Mutating a minibinder against Aureimonas Omp10

The target is the outer membrane lipoprotein Omp10 from Aureimonas, or possibly one domain of it. The binder is a 63-residue protein with three helices.

Target sequence: MRPALVLASLVGAASALSGCQLEPQRQIALAPPQAVIEGQWNSVGGPVAYISSFSAGRFTSKTADGARVLADGSYTKTSPTQVAIIFTSTTRNTRESVNCNLMSAERLACVNSAGARFELARRAGV

Starting binder: MTPEQEELFRLYMQDFFVANGASPRMVEAYERFKERAARTPYKSTEEIKAAAEEYIEELRRAQ

Computed backbone of the complex, before any changes:
Amino acid sequence: MRPALVLASLVGAASALSGCQLEPQRQIALAPPQAVIEGQWNSVGGPVAYISSFSAGRFTSKTADGARVLADGSYTKTSPTQVAIIFTSTTRNTRESVNCNLMSAERLACVNSAGARFELARRAGV
Amino acid sequence: MTPEQEELFRLYMQDFFVANGASPRMVEAYERFKERAARTPYKSTEEIKAAAEEYIEELRRAQ
């Protein structure tokens, strides 16, 4: 019975920077392939699973069935392996800040502004 | 609790875990909070929110 809150999908004027940072026009074939943050990531541990997504500068987290949005915000790549995330926790309406580091192609290690640490695991093929 | 109340409580706690993760101590505390909440006859969504915020404060101290 809650009114469907249509999240304004226009937040993030889509500078669709699709693939610009992955341009192979340079001879960077000497560098090994770098893991890409974009994609979907499962929660690791915890009593209730959630899925976090990174796409086109937008960060979201949803319940595992995808029915409810838990977090909505943005991210900025601060290095090839690091991302800074700022989001609003939608049920509690709190602003949060998290920094994550790619430990591998399949694992993010994150820490929030209070020093709490957690990990995310990449979802295959999504 | 009704199924609707259980979902609301879970979503509130889940928002916290998205931002903070869930250490083993937090998981243990959450299970205790969940059992306590299940026995509580909440009368409104405001009561559920208030209870969840109290549990969140306990989780922050347990970090």

The site on the target is a patch of strands carrying Tyr50, Leu70, Phe87 and Asn112, bordered by loops that contain Pro47 and Val48, Arg68, and Thr90 through Arg92. The binder lays its first helix across this patch. All structures and outcomes here come from computation, and none from an experiment. Each mutant is made from, and compared with, the best design so far, called the template.

1. What's the verdict on D15E/V27T? Result: Favourable, with a large gain in predicted binding. In the binder's first helix, Glu15 keeps the aspartate's hydrogen bonds to the target's Thr91 and the backbone of Thr90 through Arg92, loses one to Ser89, and adds packing against Thr90. In the second helix, Thr27 rests on the target's Pro47, whereas valine met Gly46. The longer acid may fit its loop better, but the credit cannot be divided between the mutations. This mutant becomes the template.

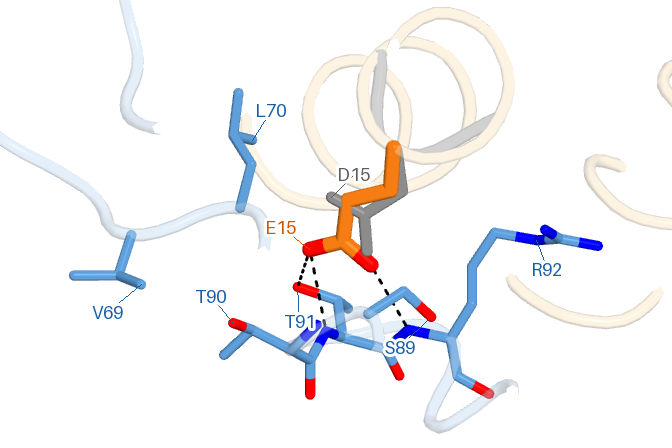
D15E beside target Leu70 and Ser89 through Arg92, with the old side chain gray, the new one orange and the target's residues blue. In every panel, a dashed line is a polar contact in that particular model; the description keeps to bonds found in a majority of the models.

2. How would you classify the effect of E7D/E15F/I56L/Q63E on affinity: enhancing, neutral or detrimental? Result: Detrimental, and predicted to be severely so. The binder cannot be placed reliably, so its new contacts are unknown. In the template, Glu7 forms a salt bridge with target Arg68, Ile56 leans on target Arg92, and Gln63 only grazes the target. Losing the hydrogen bonds of the binder's Glu15 is a plausible cause, though the other mutations may contribute.

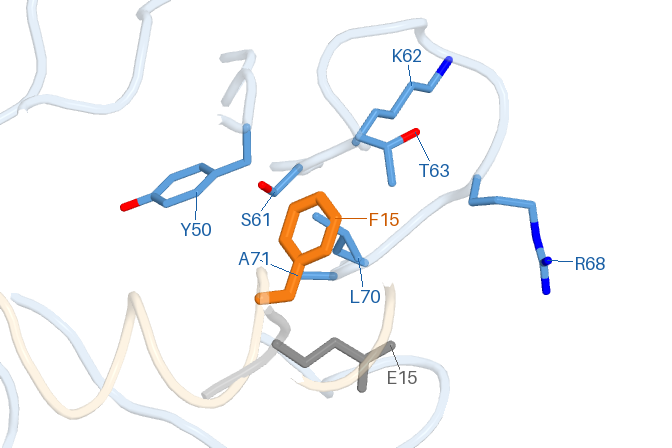
E15F, laid onto the template's pose, near target Tyr50, Ser61, Arg68 and Leu70.

3. Could N20V give the binder a tighter hold on the target? Result: No, the predicted hold is far looser. The binder's Asn20, late in the first helix, hydrogen-bonds to target Asn112 and sits against Ala116. With valine, no trustworthy complex emerges. Its side chain cannot form that bond, and its branching suits helices poorly, so either property could be responsible.

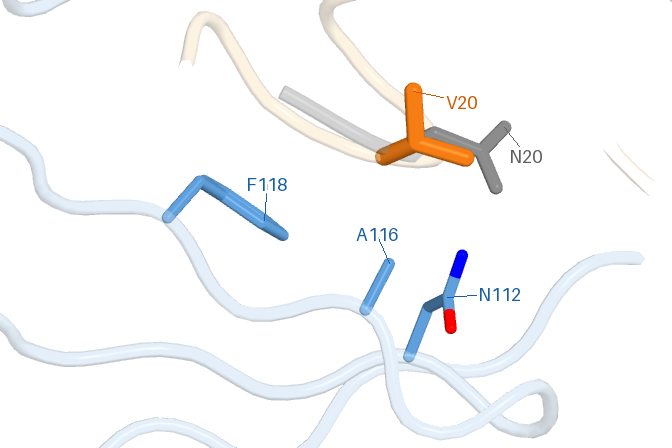
N20V with target Asn112, Ala116 and Phe118.

4. What happens to affinity when Q14A/E31Y/Y42F/I48L is introduced into the binder? Result: Predicted affinity holds about steady, and the template stays. Ala14 still touches target Val48 and Leu70 but lacks glutamine's hydrogen bond to the Ala49 backbone. Tyr31 settles against target Pro47, which glutamate hardly reached, and the binder's Arg10 gains contact with target Val48. Binder positions 42 and 48 make no lasting contact before or after. A loss and a gain may be cancelling.

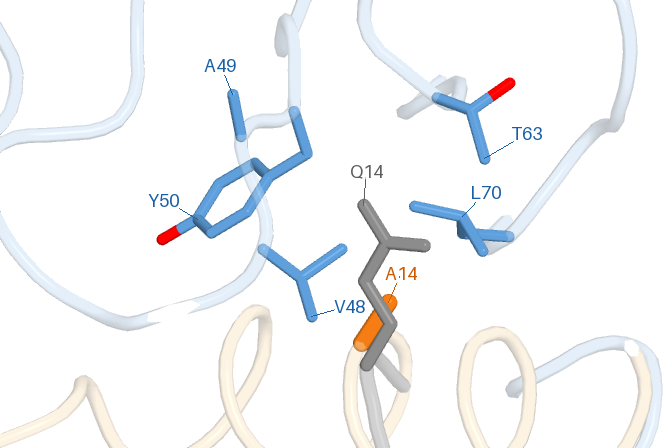
Q14A with target Val48, Ala49, Tyr50 and Leu70.

5. Suppose we swap in E7M. Would that be an upgrade for binding? Result: No, a steep predicted downgrade. Methionine is roughly as long as glutamate but uncharged, so this position in the first helix can no longer form a salt bridge with target Arg68. The binder's placement becomes uncertain. Because the mutation stands alone, it suggests that the charge pair helps anchor the helix.

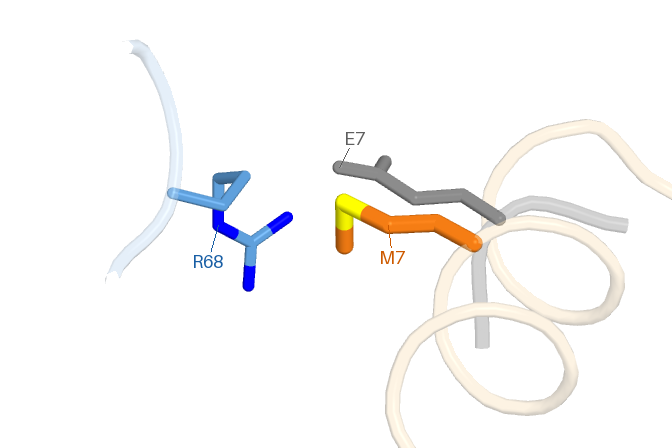
E7M, laid onto the template's pose, beside target Arg68.

6. Does E7V/Y12S/E15G/Q63N give the target a stronger partner than the template? Result: No, a much weaker one is predicted, with no dependable binding arrangement. The binder gives up the acid facing target Arg68, the ring lying against target Thr91 and Arg92, and the glutamate bonded to that same loop. Glycine may also loosen the helix. With Gln63 changing too, no single mutation can take the blame.

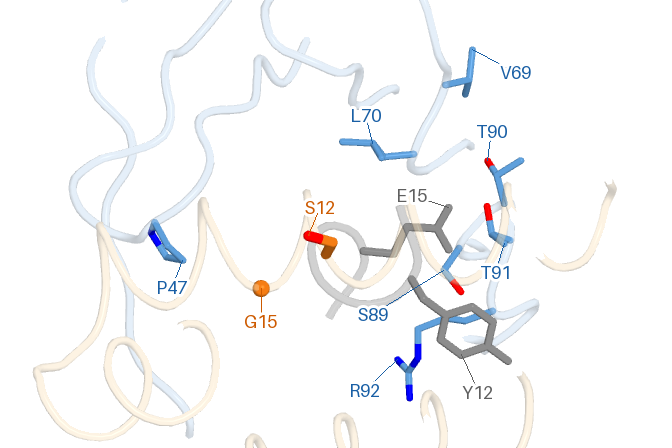
E15G and Y12S, laid onto the template's pose, near target Leu70 and Ser89 through Arg92.

7. What's the verdict on L11Y/Q14V/V18F/A22I? Result: Unfavourable, with far weaker predicted binding. In the template, Leu11 meets target Arg68, Gln14 bonds to the target backbone, and Ala22 skims target Gly46 and Pro47. The binder's Val18 nestles among target Tyr50, Ser61, Leu70 and Phe87. Phenylalanine might overfill that space, but with several mutations and no reliable structure, this remains a guess.

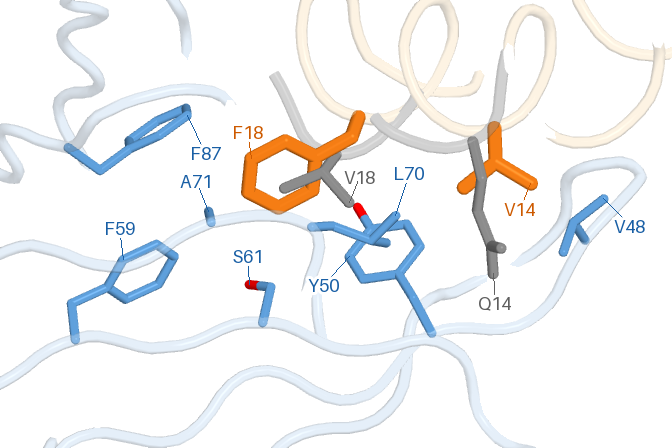
V18F and Q14V with target Val48, Tyr50, Ser61, Leu70 and Phe87.

8. Is E15A enhancing, neutral or detrimental for affinity? Result: Detrimental, by a wide computed margin. Alanine touches only target Arg92, losing all of glutamate's hydrogen bonds and its packing against target Leu70 and Ser89 through Thr91. Target Val48 also trades contact with the binder's Tyr30 for Arg10 and Phe17. Since alanine is comfortable in helices, the loss probably reflects the missing side-chain interactions.

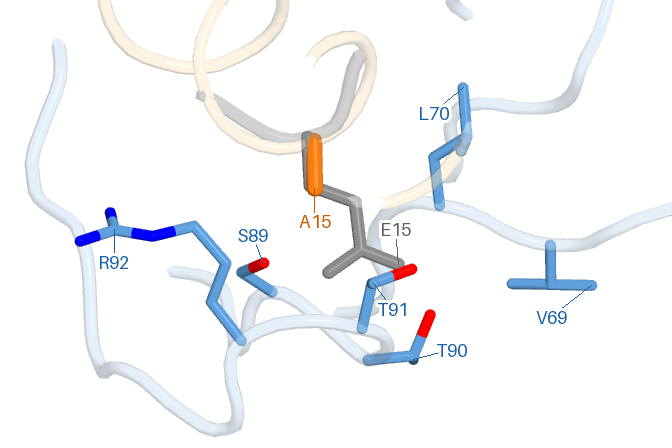
E15A with target Leu70 and Ser89 through Arg92.

9. Could L11P tighten the binder's hold? Result: No, the modelled hold is much looser. Proline keeps leucine's contact with target Arg68 and even adds Thr91. However, the binder's Gln14 loses its bond to target Ala49, and its Glu15 stops packing against target Arg92. Proline lacks the backbone hydrogen that a helix uses, so it probably distorts the first helix and shifts these neighbours.

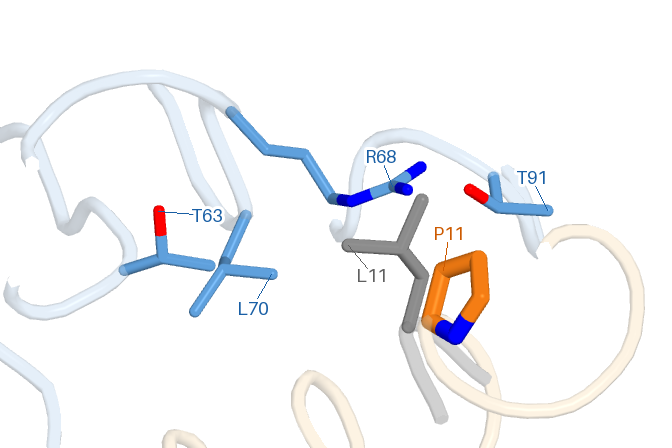
L11P with target Thr63, Arg68, Leu70 and Thr91.

10. What happens to affinity with E15Y/I56W? Result: Predicted affinity falls sharply. Tyr15 lies against target Ala71, Phe87, Ser89 and Arg92 and hydrogen-bonds to Glu96, but the bonds to the loop backbone disappear. Trp56 touches target Arg92, as isoleucine did, and the binder's Phe17 and Glu53 gain packing. The new contacts apparently cannot replace glutamate's, although tryptophan may carry its own cost.

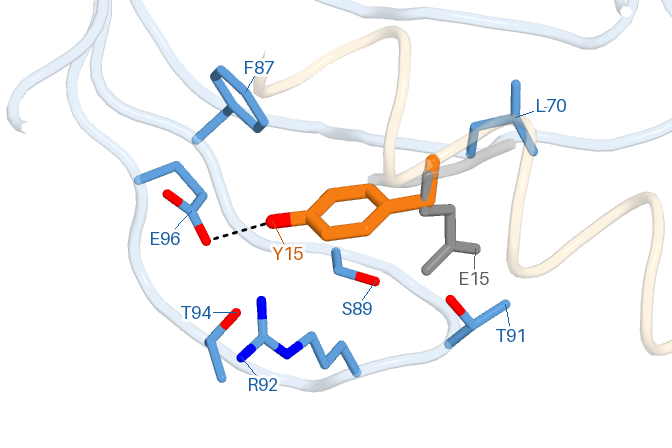
E15Y with target Phe87, Ser89, Arg92 and Glu96.

11. Suppose the binder carries E15F/A22V. Is that an upgrade? Result: No, it is computed to be a major downgrade, and the complex is too uncertain to read. Phenylalanine has no side-chain oxygen to accept hydrogen bonds from the target's Thr90 through Arg92. Ala22, in a binder loop, only brushes the target, making position 15 the likelier cause without clearing the valine.

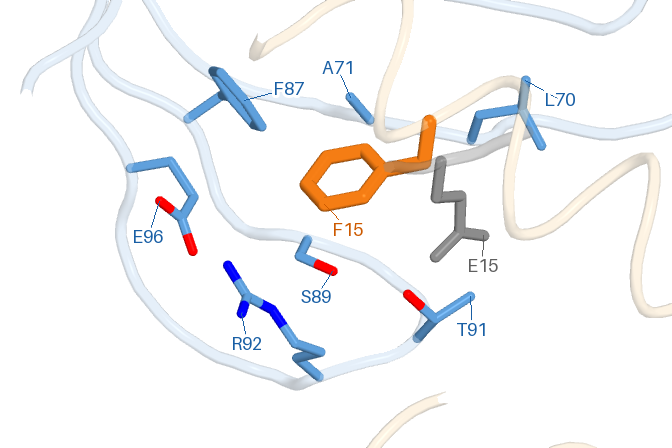
E15F with target Leu70, Phe87, Thr91 and Arg92.

12. Does Q14A alone give the target a stronger partner? Result: No, a weaker one, according to the prediction. Alanine again keeps contact with target Val48 and Leu70 while losing the bond to Ala49. The salt bridge from binder Glu7 to target Arg68 also goes, though the binder's Arg10 and Phe17 now meet target Val48. This suggests that the companion mutations in mutant 4 offset a cost of Q14A.

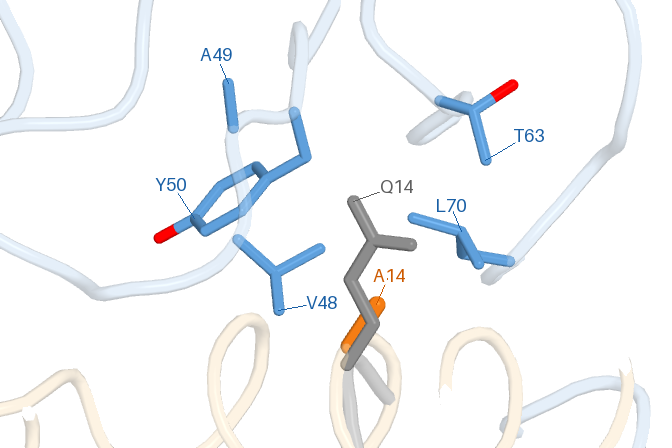
Q14A beside target Val48, Ala49, Thr63 and Leu70.

13. What's the verdict on E15R/F16Y? Result: Unfavourable, with binding expected to be far weaker. No convincing placement is found. Arginine puts a positive charge where glutamate accepted hydrogen bonds, next to the target's own Arg92, so repulsion is plausible. The binder's Phe16 only just reaches that target arginine, and the effect of tyrosine there cannot be separated out.

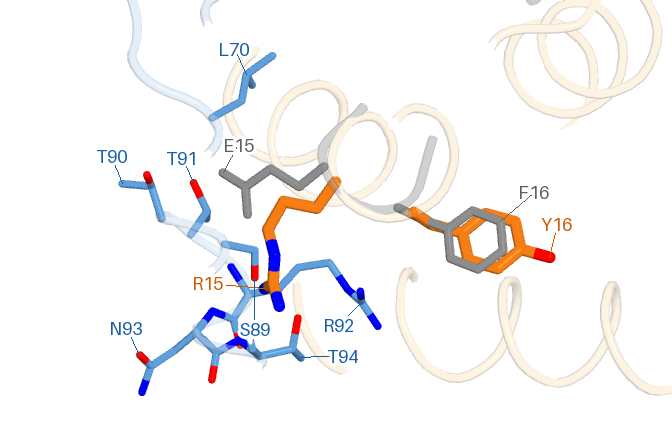
E15R and F16Y, laid onto the template's pose, near target Ser89 through Thr94.

14. How should we classify R10K: enhancing, neutral or detrimental? Result: Detrimental to predicted affinity. In the first helix, Arg10 makes only glancing contact with target Thr63, whereas lysine rests against target Val48. Meanwhile, the binder's Glu15 loses its bond to the target's Thr90 backbone. The charge is conserved, so that indirect loss may explain the decline.

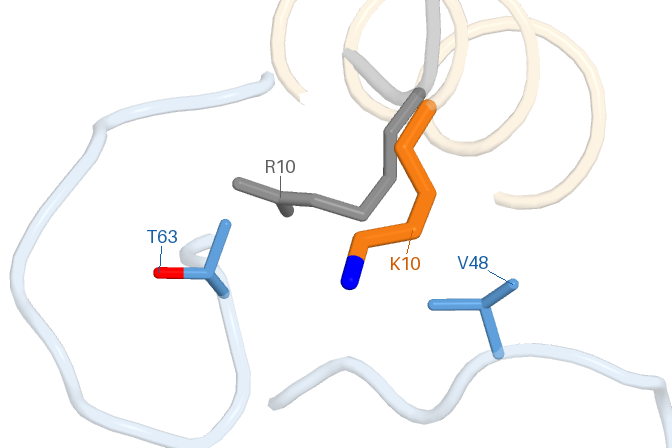
R10K with target Val48 and Thr63.

15. Could E54R give the binder a tighter hold? Result: Yes, a tighter hold is predicted, and this mutant becomes the template. Position 54 lies in the binder's third helix, and neither side chain makes sustained contact with the target. The contacts therefore do not explain the gain. Reversing the charge might affect the binder's own fold or its overall electrostatics.

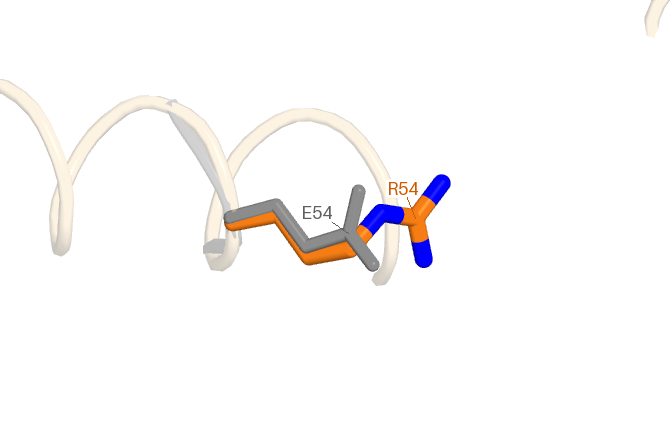
E54R, with no target residue close enough to be drawn.

16. What happens to affinity when F16Y/E31Y/T45D/R60K is introduced? Result: Predicted affinity rises, and all four mutations are kept. Tyr16 now presses against target Arg92, while Tyr31 lies on target Pro47 and hydrogen-bonds to its backbone. The binder's Arg60 held a like charge near target Arg92, whereas Lys60 has no persistent contact. Binder position 45 stays out of the interface, and Gln14 gains a bond to the target's Val48 backbone. Better packing and less repulsion may both help, but neither is isolated.

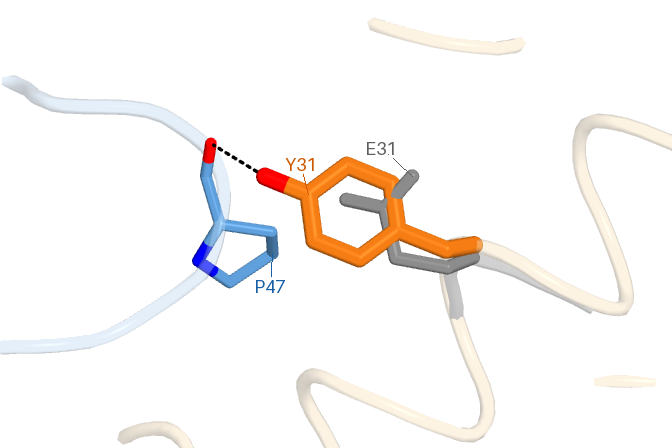
E31Y beside target Pro47.

The best design overall is mutant 16, which carries D15E/F16Y/V27T/E31Y/T45D/E54R/R60K. It is predicted to bind far better than the starting binder, and its interface is modelled with confidence.

Final binder: MTPEQEELFRLYMQEYFVANGASPRMTEAYYRFKERAARTPYKSDEEIKAAAERYIEELKRAQ

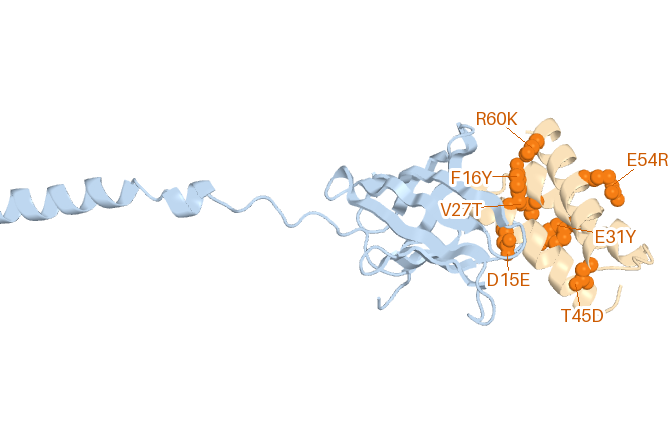
The whole final complex, with the target pale blue, the binder pale orange and the side chains that differ from the start as orange spheres.

So what does this target want from a binder? The predictions favour a regular first helix with well-placed polar side chains: Glu15 for the backbone of target Thr90 through Arg92, Glu7 for target Arg68, Asn20 for target Asn112, and Gln14 for the backbone of target Ala49. Single mutations support each of these, as well as arginine over lysine at binder position 10.

The packing preferences are less certain, because they rest on combined mutations. The favoured design has a compact Val18 against target Tyr50, Leu70 and Phe87, tyrosines at 12 and 16 beside target Arg92, and Thr27, Tyr30 and Tyr31 around target Pro47. Its Glu53 pairs with target Arg92, and its Arg54 helps for reasons the contacts leave open.

In the binder, the predictions argue against proline at 11, uncharged replacements at 7, and nonpolar side chains at 14 or 20. At position 15 they disfavour alanine, and every mutant with glycine, an aromatic ring or arginine there also fares badly, though always alongside other mutations.